Q: A phenylalanine stands among the mostly aliphatic side chains of this helical site, on a tail assembly chaperone from Gemmobacter caeni. We begin with a 65-residue minibinder.

Target, possibly one domain of the protein: MRKISDLPFVKTNGKELHIWAPEVTGDYQKDCATGNAYAADLVKFMEETGNPTVFAHIVKAMPAKTGAVEIGFLTAIAMKAVGLRYPAA

Starting binder: SFSLRKFIENILKELLKKTSGEEKKEVKKALKFLEKVSKSKNFKDVIEFALFFKKVIRKLIDKLD

Backbone model:
Amino acid sequence: MRKISDLPFVKTNGKELHIWAPEVTGDYQKDCATGNAYAADLVKFMEETGNPTVFAHIVKAMPAKTGAVEIGFLTAIAMKAVGLRYPAA
Amino acid sequence: SFSLRKFIENILKELLKKTSGEEKKEVKKALKFLEKVSKSKNFKDVIEFALFFKKVIRKLIDKLD
Repeated sequence: MRKISDLPFVKTNGKELHIWAPEVTGDYQKDCATGNAYAADLVKFMEETGNPTVFAHIVKAMPAKTGAVEIGFLTAIAMKAVGLRYPAA
Repeated sequence: SFSLRKFIENILKELLKKTSGEEKKEVKKALKFLEKVSKSKNFKDVIEFALFFKKVIRKLIDKLD
């Protein structure tokens, strides 16, 4: 994974790059799980590229209202950062 | 080796260098919150930190550009 456009939540529309374009279903549990998976992909991308600012740019691109995909994404990253596992799911 | 905690901490430390006044206080609060969550390892604290971090980044990340 070498380019930001390889991330599943990044979409290209013609010449426009949408750095945060998640798949949203409206089902809270499915959307949280999608966010968890996106977080794992981003962590791998940051490890491979060494690009620390990409995470901040993705967060900036999120809407002000936090949906289930964003909750799942941000929580998974924060948990990994502090070494916490989800309680029994 | 890669440390995601250090990655997040470094973003906040760079913001600390580029901010002043009330904005700098918000960044300091985020760093203290990260330290709290790192010690408590409490799921509620993780969610609260994640939401606070999003707020800080959306508001202030342009300071790094």

How do they meet?

A: The binder's first and third helices cover a nonpolar patch that includes that phenylalanine, target F55, while binder K54 and R58 reach an adjoining loop. All structures and outcomes here are computed, not measured.

Q: What does F2Y/I57W do, as a first step?

A: The binder is far less likely to bind, by the model. F2, near its N-terminus, lay against target M46 and E47, and third-helix I57 against target V59. No reliable pose emerges with the larger side chains, and either could be responsible.

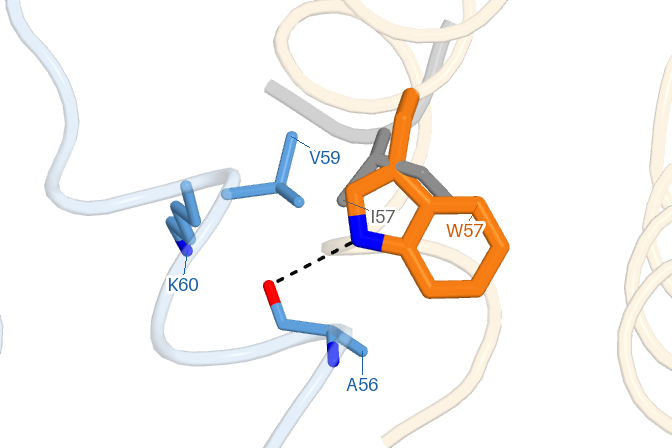
I57W near target A56, V59 and K60, with the old side chain gray, the new orange and the target blue. Here and below, any dashes link polar atoms that lie close in one sampled model; the text counts only contacts that most of the models share.

Q: And F53D, in the third helix?

A: Predicted binding is much worse. F53 rested on target F55, and the variant has no dependable placement. A charged carboxylate is probably a poor partner for that ring.

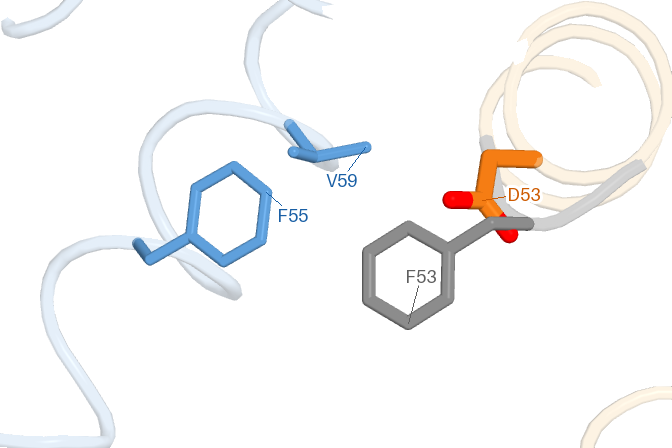
F53D overlaid on the earlier pose, beside target F55 and V59.

Q: What about I47Q, in the same helix?

A: The modelled interaction gets stronger. Isoleucine only grazed target T75, whereas glutamine lies against it and forms a hydrogen bond, suggesting that an amide suits this hydroxyl-bearing spot. This becomes the running best.

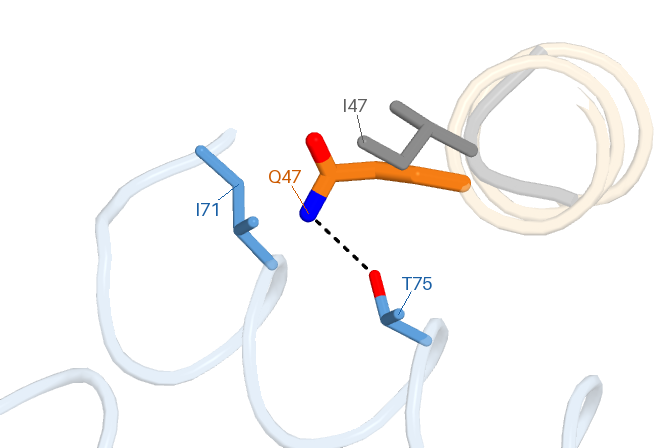
I47Q with target I71 and T75.

Q: How does I57M fare on that background?

A: It is predicted to bind worse. Methionine keeps the contact with target V59 and adds A56, so lost contacts don't explain it. The stiffer, branched isoleucine may fit better, and it stays.

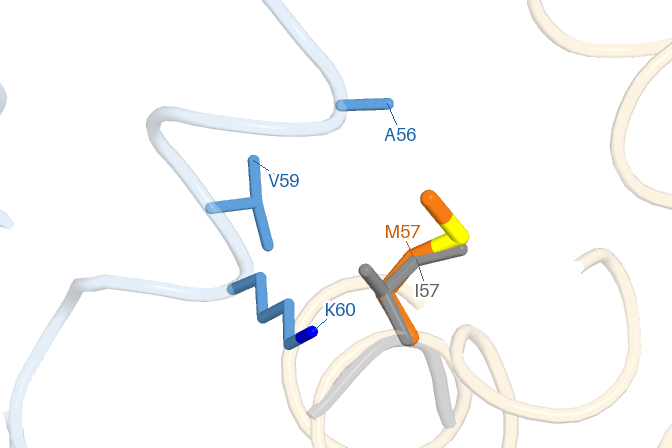
I57M with target A56, V59 and K60.

Q: What comes of F43Y, early in the third helix?

A: Predicted binding holds level. Tyrosine keeps phenylalanine's contacts with target T75 and M79 and also touches Y86, without evident benefit. F43 remains.

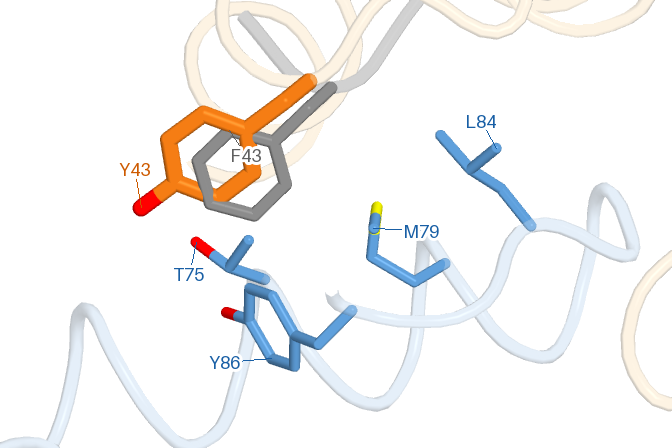
F43Y among target T75, M79, L84 and Y86.

Q: And F7V/V46A, in the first and third helices?

A: This design is more likely to bind, by the model. Position 7 keeps target P52 but gives up T53 and F55, and position 46 now only brushes target A78 and M79. Elsewhere binder L4, I11 and V37 gain contacts with target V43, A56 and V82 respectively, though Q47 loses its hydrogen bond. Smaller side chains may let the helices settle differently, but neither replacement can be credited alone. The running best is now F7V/V46A/I47Q.

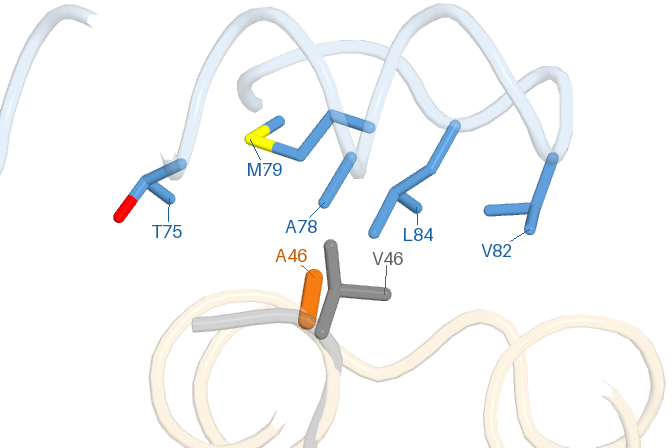
V46A with target T75, A78, M79, V82 and L84.

Q: What happens with F2M/F49T?

A: The modelled interaction gets much weaker. Binder F2 lay on target M46 and E47, while third-helix F49 hardly reached target A78. With both rings gone, no convincing pose appears. The damage could lie at the interface or within the binder's fold.

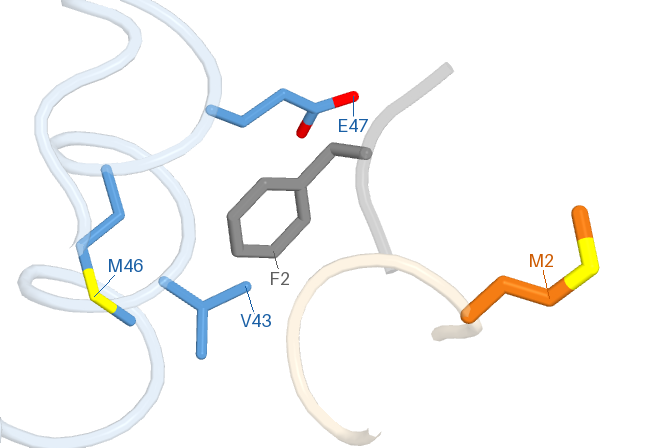
F2M overlaid on the earlier pose, near target V43, M46 and E47.

Q: And V37L, in the second helix?

A: The prediction hardly moves. Either aliphatic side chain covers target V82, although with leucine binder K41 loses its hydrogen bond to that residue's backbone. V37 stays.

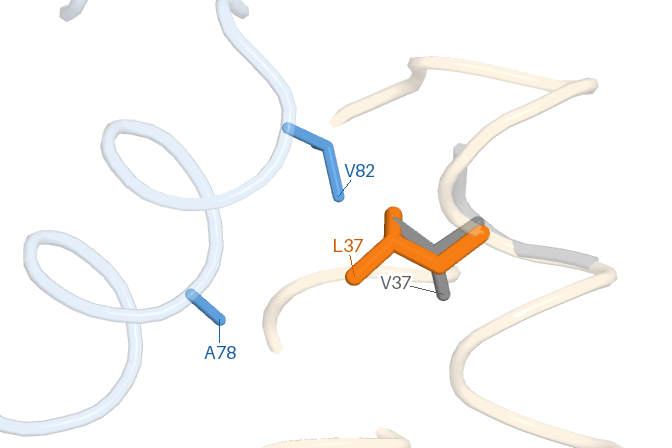
V37L beside target A78 and V82.

Q: Where does F43Q/R58K lead?

A: It is about as likely to bind, by the model. Glutamine keeps target M79 and trades T75 for Y86. Lysine gives up arginine's packing on target P63 and A64, but hydrogen-bonds to the backbone of K60 as well as M62. Neither is kept.

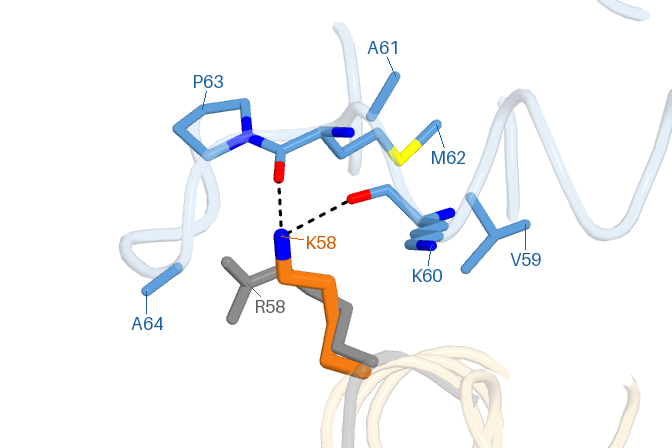
R58K along target V59 through A64.

Q: What about A50V/L51F, midway along the third helix?

A: That pair is predicted to bind far worse. Valine adds target A78 to alanine's contact with L74, and position 51 shifts from target T66 to L74. Binder L4, K41 and Q47 all lose contacts, so the combined bulk may push the helices out of place.

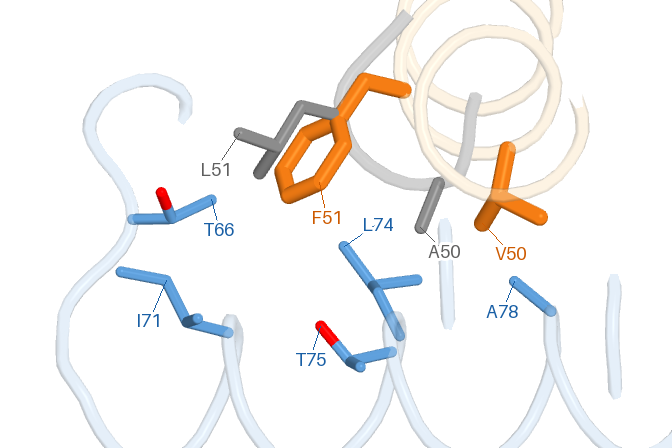
A50V/L51F with target T66, I71, L74, T75 and A78.

Q: And R5L/R58M?

A: Modelled binding is essentially unchanged. First-helix leucine touches target A81 as arginine did. Methionine still lies on target P63 and A64 without the hydrogen bond to M62, which therefore seems dispensable. The running best stands.

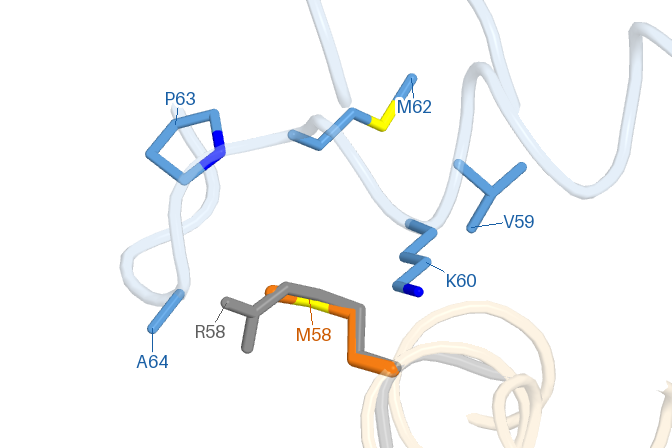
R58M near target V59, K60, M62, P63 and A64.

Q: What does F43Q do alone?

A: It leaves predicted binding about the same. Glutamine again holds target M79 and exchanges T75 for Y86, so a ring appears optional here. It isn't carried forward.

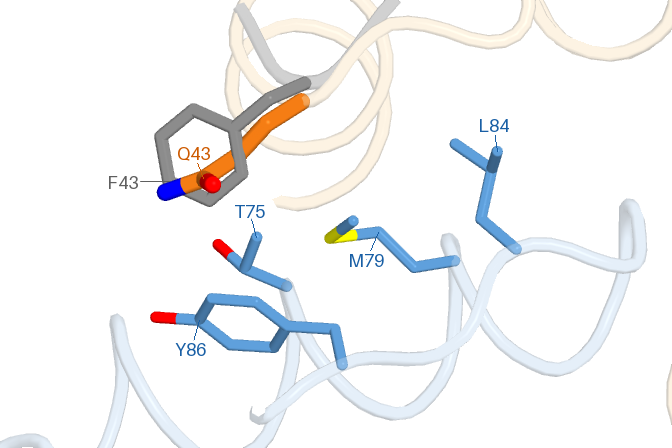
F43Q among target T75, M79, L84 and Y86.

Q: How about I8L, in the first helix?

A: The model sees no real difference in binding. Leucine sits against target F55, I77 and A81, which isoleucine only skimmed, but the closer contact brings no clear gain. I8 remains.

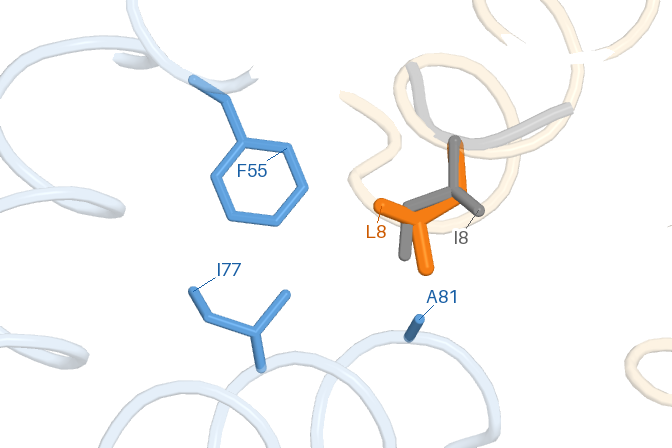
I8L facing target F55, I77 and A81.

Q: And Q47M/R58K?

A: The modelled interaction is about as strong as before. Methionine keeps target I71 but loses T75, and lysine again swaps packing for backbone hydrogen bonding. Position 47 apparently need not be polar in this background. The running best is unchanged.

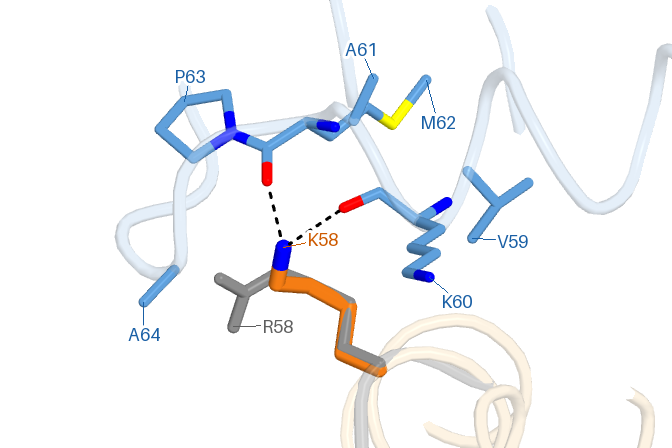
R58K beside target V59 through A64.

Q: What follows from N42D/A50L?

A: The design is much less likely to bind, by the model. Loop residue 42 loses its faint touch on target L84, while leucine reaches target A78 as well as L74. Binder S38 and K41 let go of target V82, and L4 of target V43. Crowding at 50 is again plausible, though the new charge may contribute.

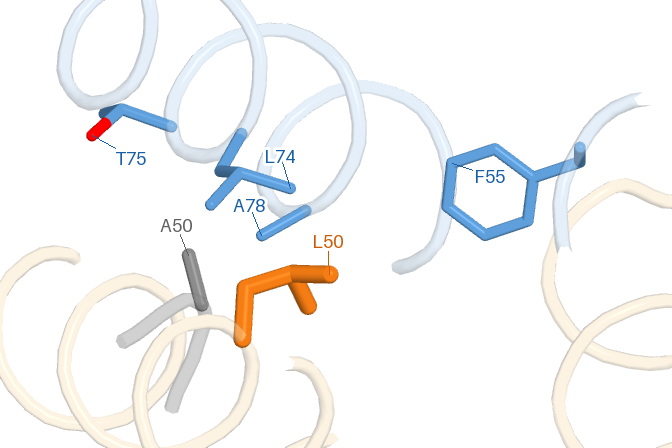
A50L with target F55, L74, T75 and A78.

Q: And the conservative replacement K54R?

A: Predicted binding falls sharply. Arginine keeps lysine's hydrogen bonds to target T66 and the backbone of P63 and A64, and still touches V59 and L74, but packs against A64 instead of M62. Binder L4 and L51 lose contacts too. The broad guanidinium may fit poorly where a slim amine sat.

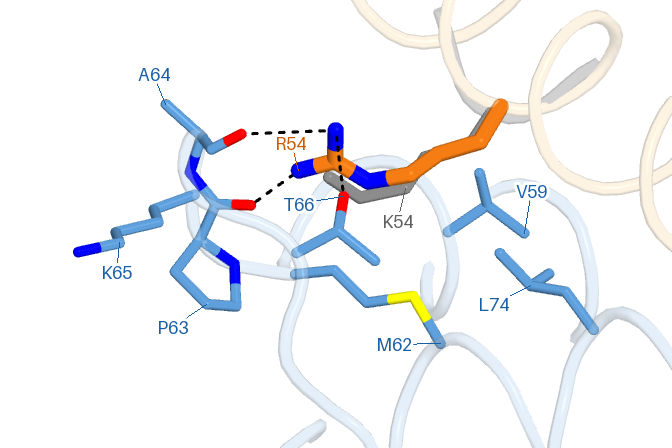
K54R with target V59, M62 through T66, and L74.

Q: What does A46N give?

A: A far weaker modelled interaction, with no trustworthy pose. Alanine lay just within reach of target A78, M79 and L84. A larger, polar amide probably suits those nonpolar surroundings badly.

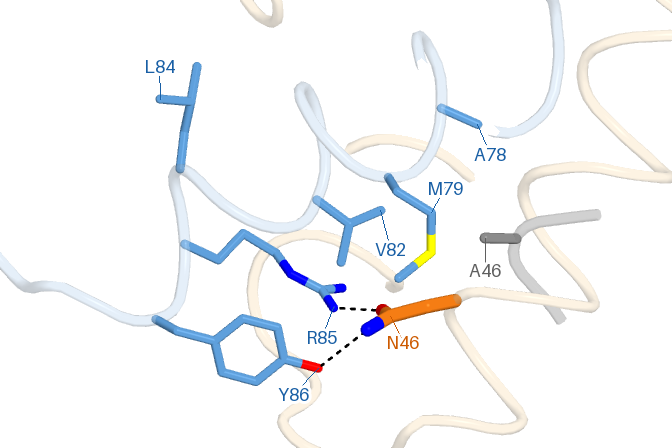
A46N near target A78, M79, V82, L84, R85 and Y86.

Q: How does F2Y/L51H turn out?

A: It is predicted to bind much worse. Tyrosine keeps target E47 but trades M46 for P52, and histidine only grazes target T66, where leucine rested, and I71. Both add polarity, and their effects can't be separated.

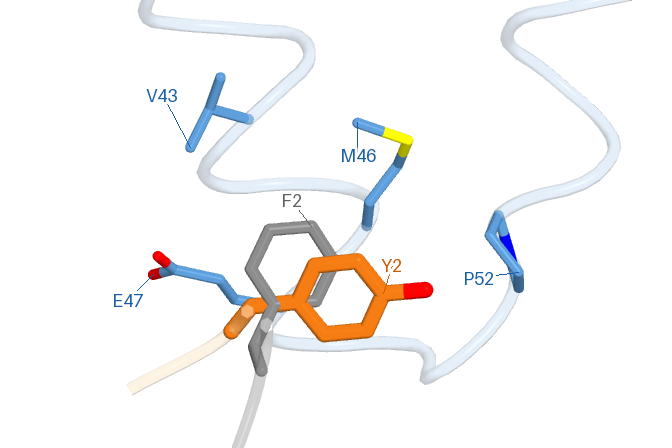
F2Y with target V43, M46, E47 and P52.

Q: And K41Q/A46H?

A: By the model, binding is far less likely. Loop residue 41 exchanges its hydrogen bond to the target V82 backbone for one from its own backbone to target Y86. Histidine presses on target M79, V82 and L84, while binder Q47 leaves target T75. That fits a preference for small, nonpolar residues at 46, although K41Q may share the blame.

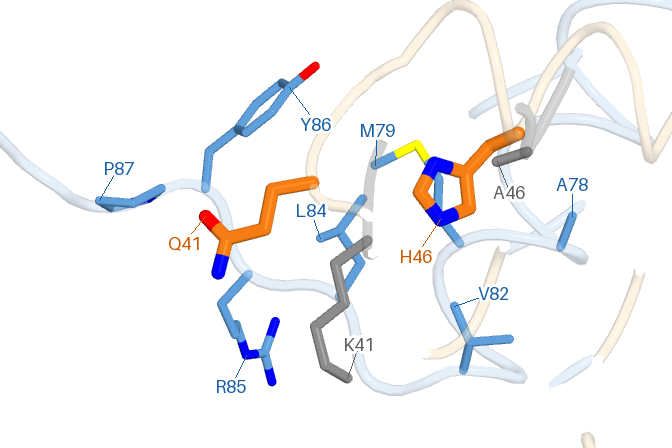
K41Q/A46H with target A78, M79, V82 and L84 through P87.

Q: Which design is best overall?

A: F7V/V46A/I47Q, which has a confidently modelled interface and is predicted to bind far better than the start.

Final binder: SFSLRKVIENILKELLKKTSGEEKKEVKKALKFLEKVSKSKNFKDAQEFALFFKKVIRKLIDKLD

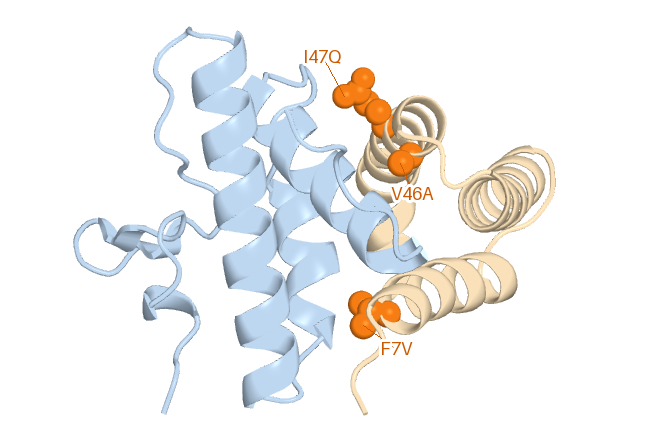
The final complex, target pale blue and binder pale orange, with changed side chains as orange spheres.

Q: What does this target want from a binder?

A: The predictions favor nonpolar cover for its helices, with binder F53 on target F55 and I57 on target V59, and lysine specifically at 54, hydrogen-bonding into the target loop from P63 to T66. Binder L4 spans target V43, I77, K80 and A81, and D62 forms a salt bridge with target K60, though neither was varied.

They favor small nonpolar residues at binder 7 and 46, judged as a pair, and glutamine over isoleucine at 47, by target T75. Binder F2, A50 and L51 look worth keeping, although each was only replaced alongside another residue. Binder positions 5, 8, 37, 43 and 58 tolerate the alternatives tried.

The predictions argue against aspartate at 53, methionine at 57, arginine at 54, larger polar residues at 46 and probably extra bulk at 50. Additional contacts alone do not ensure better predicted binding.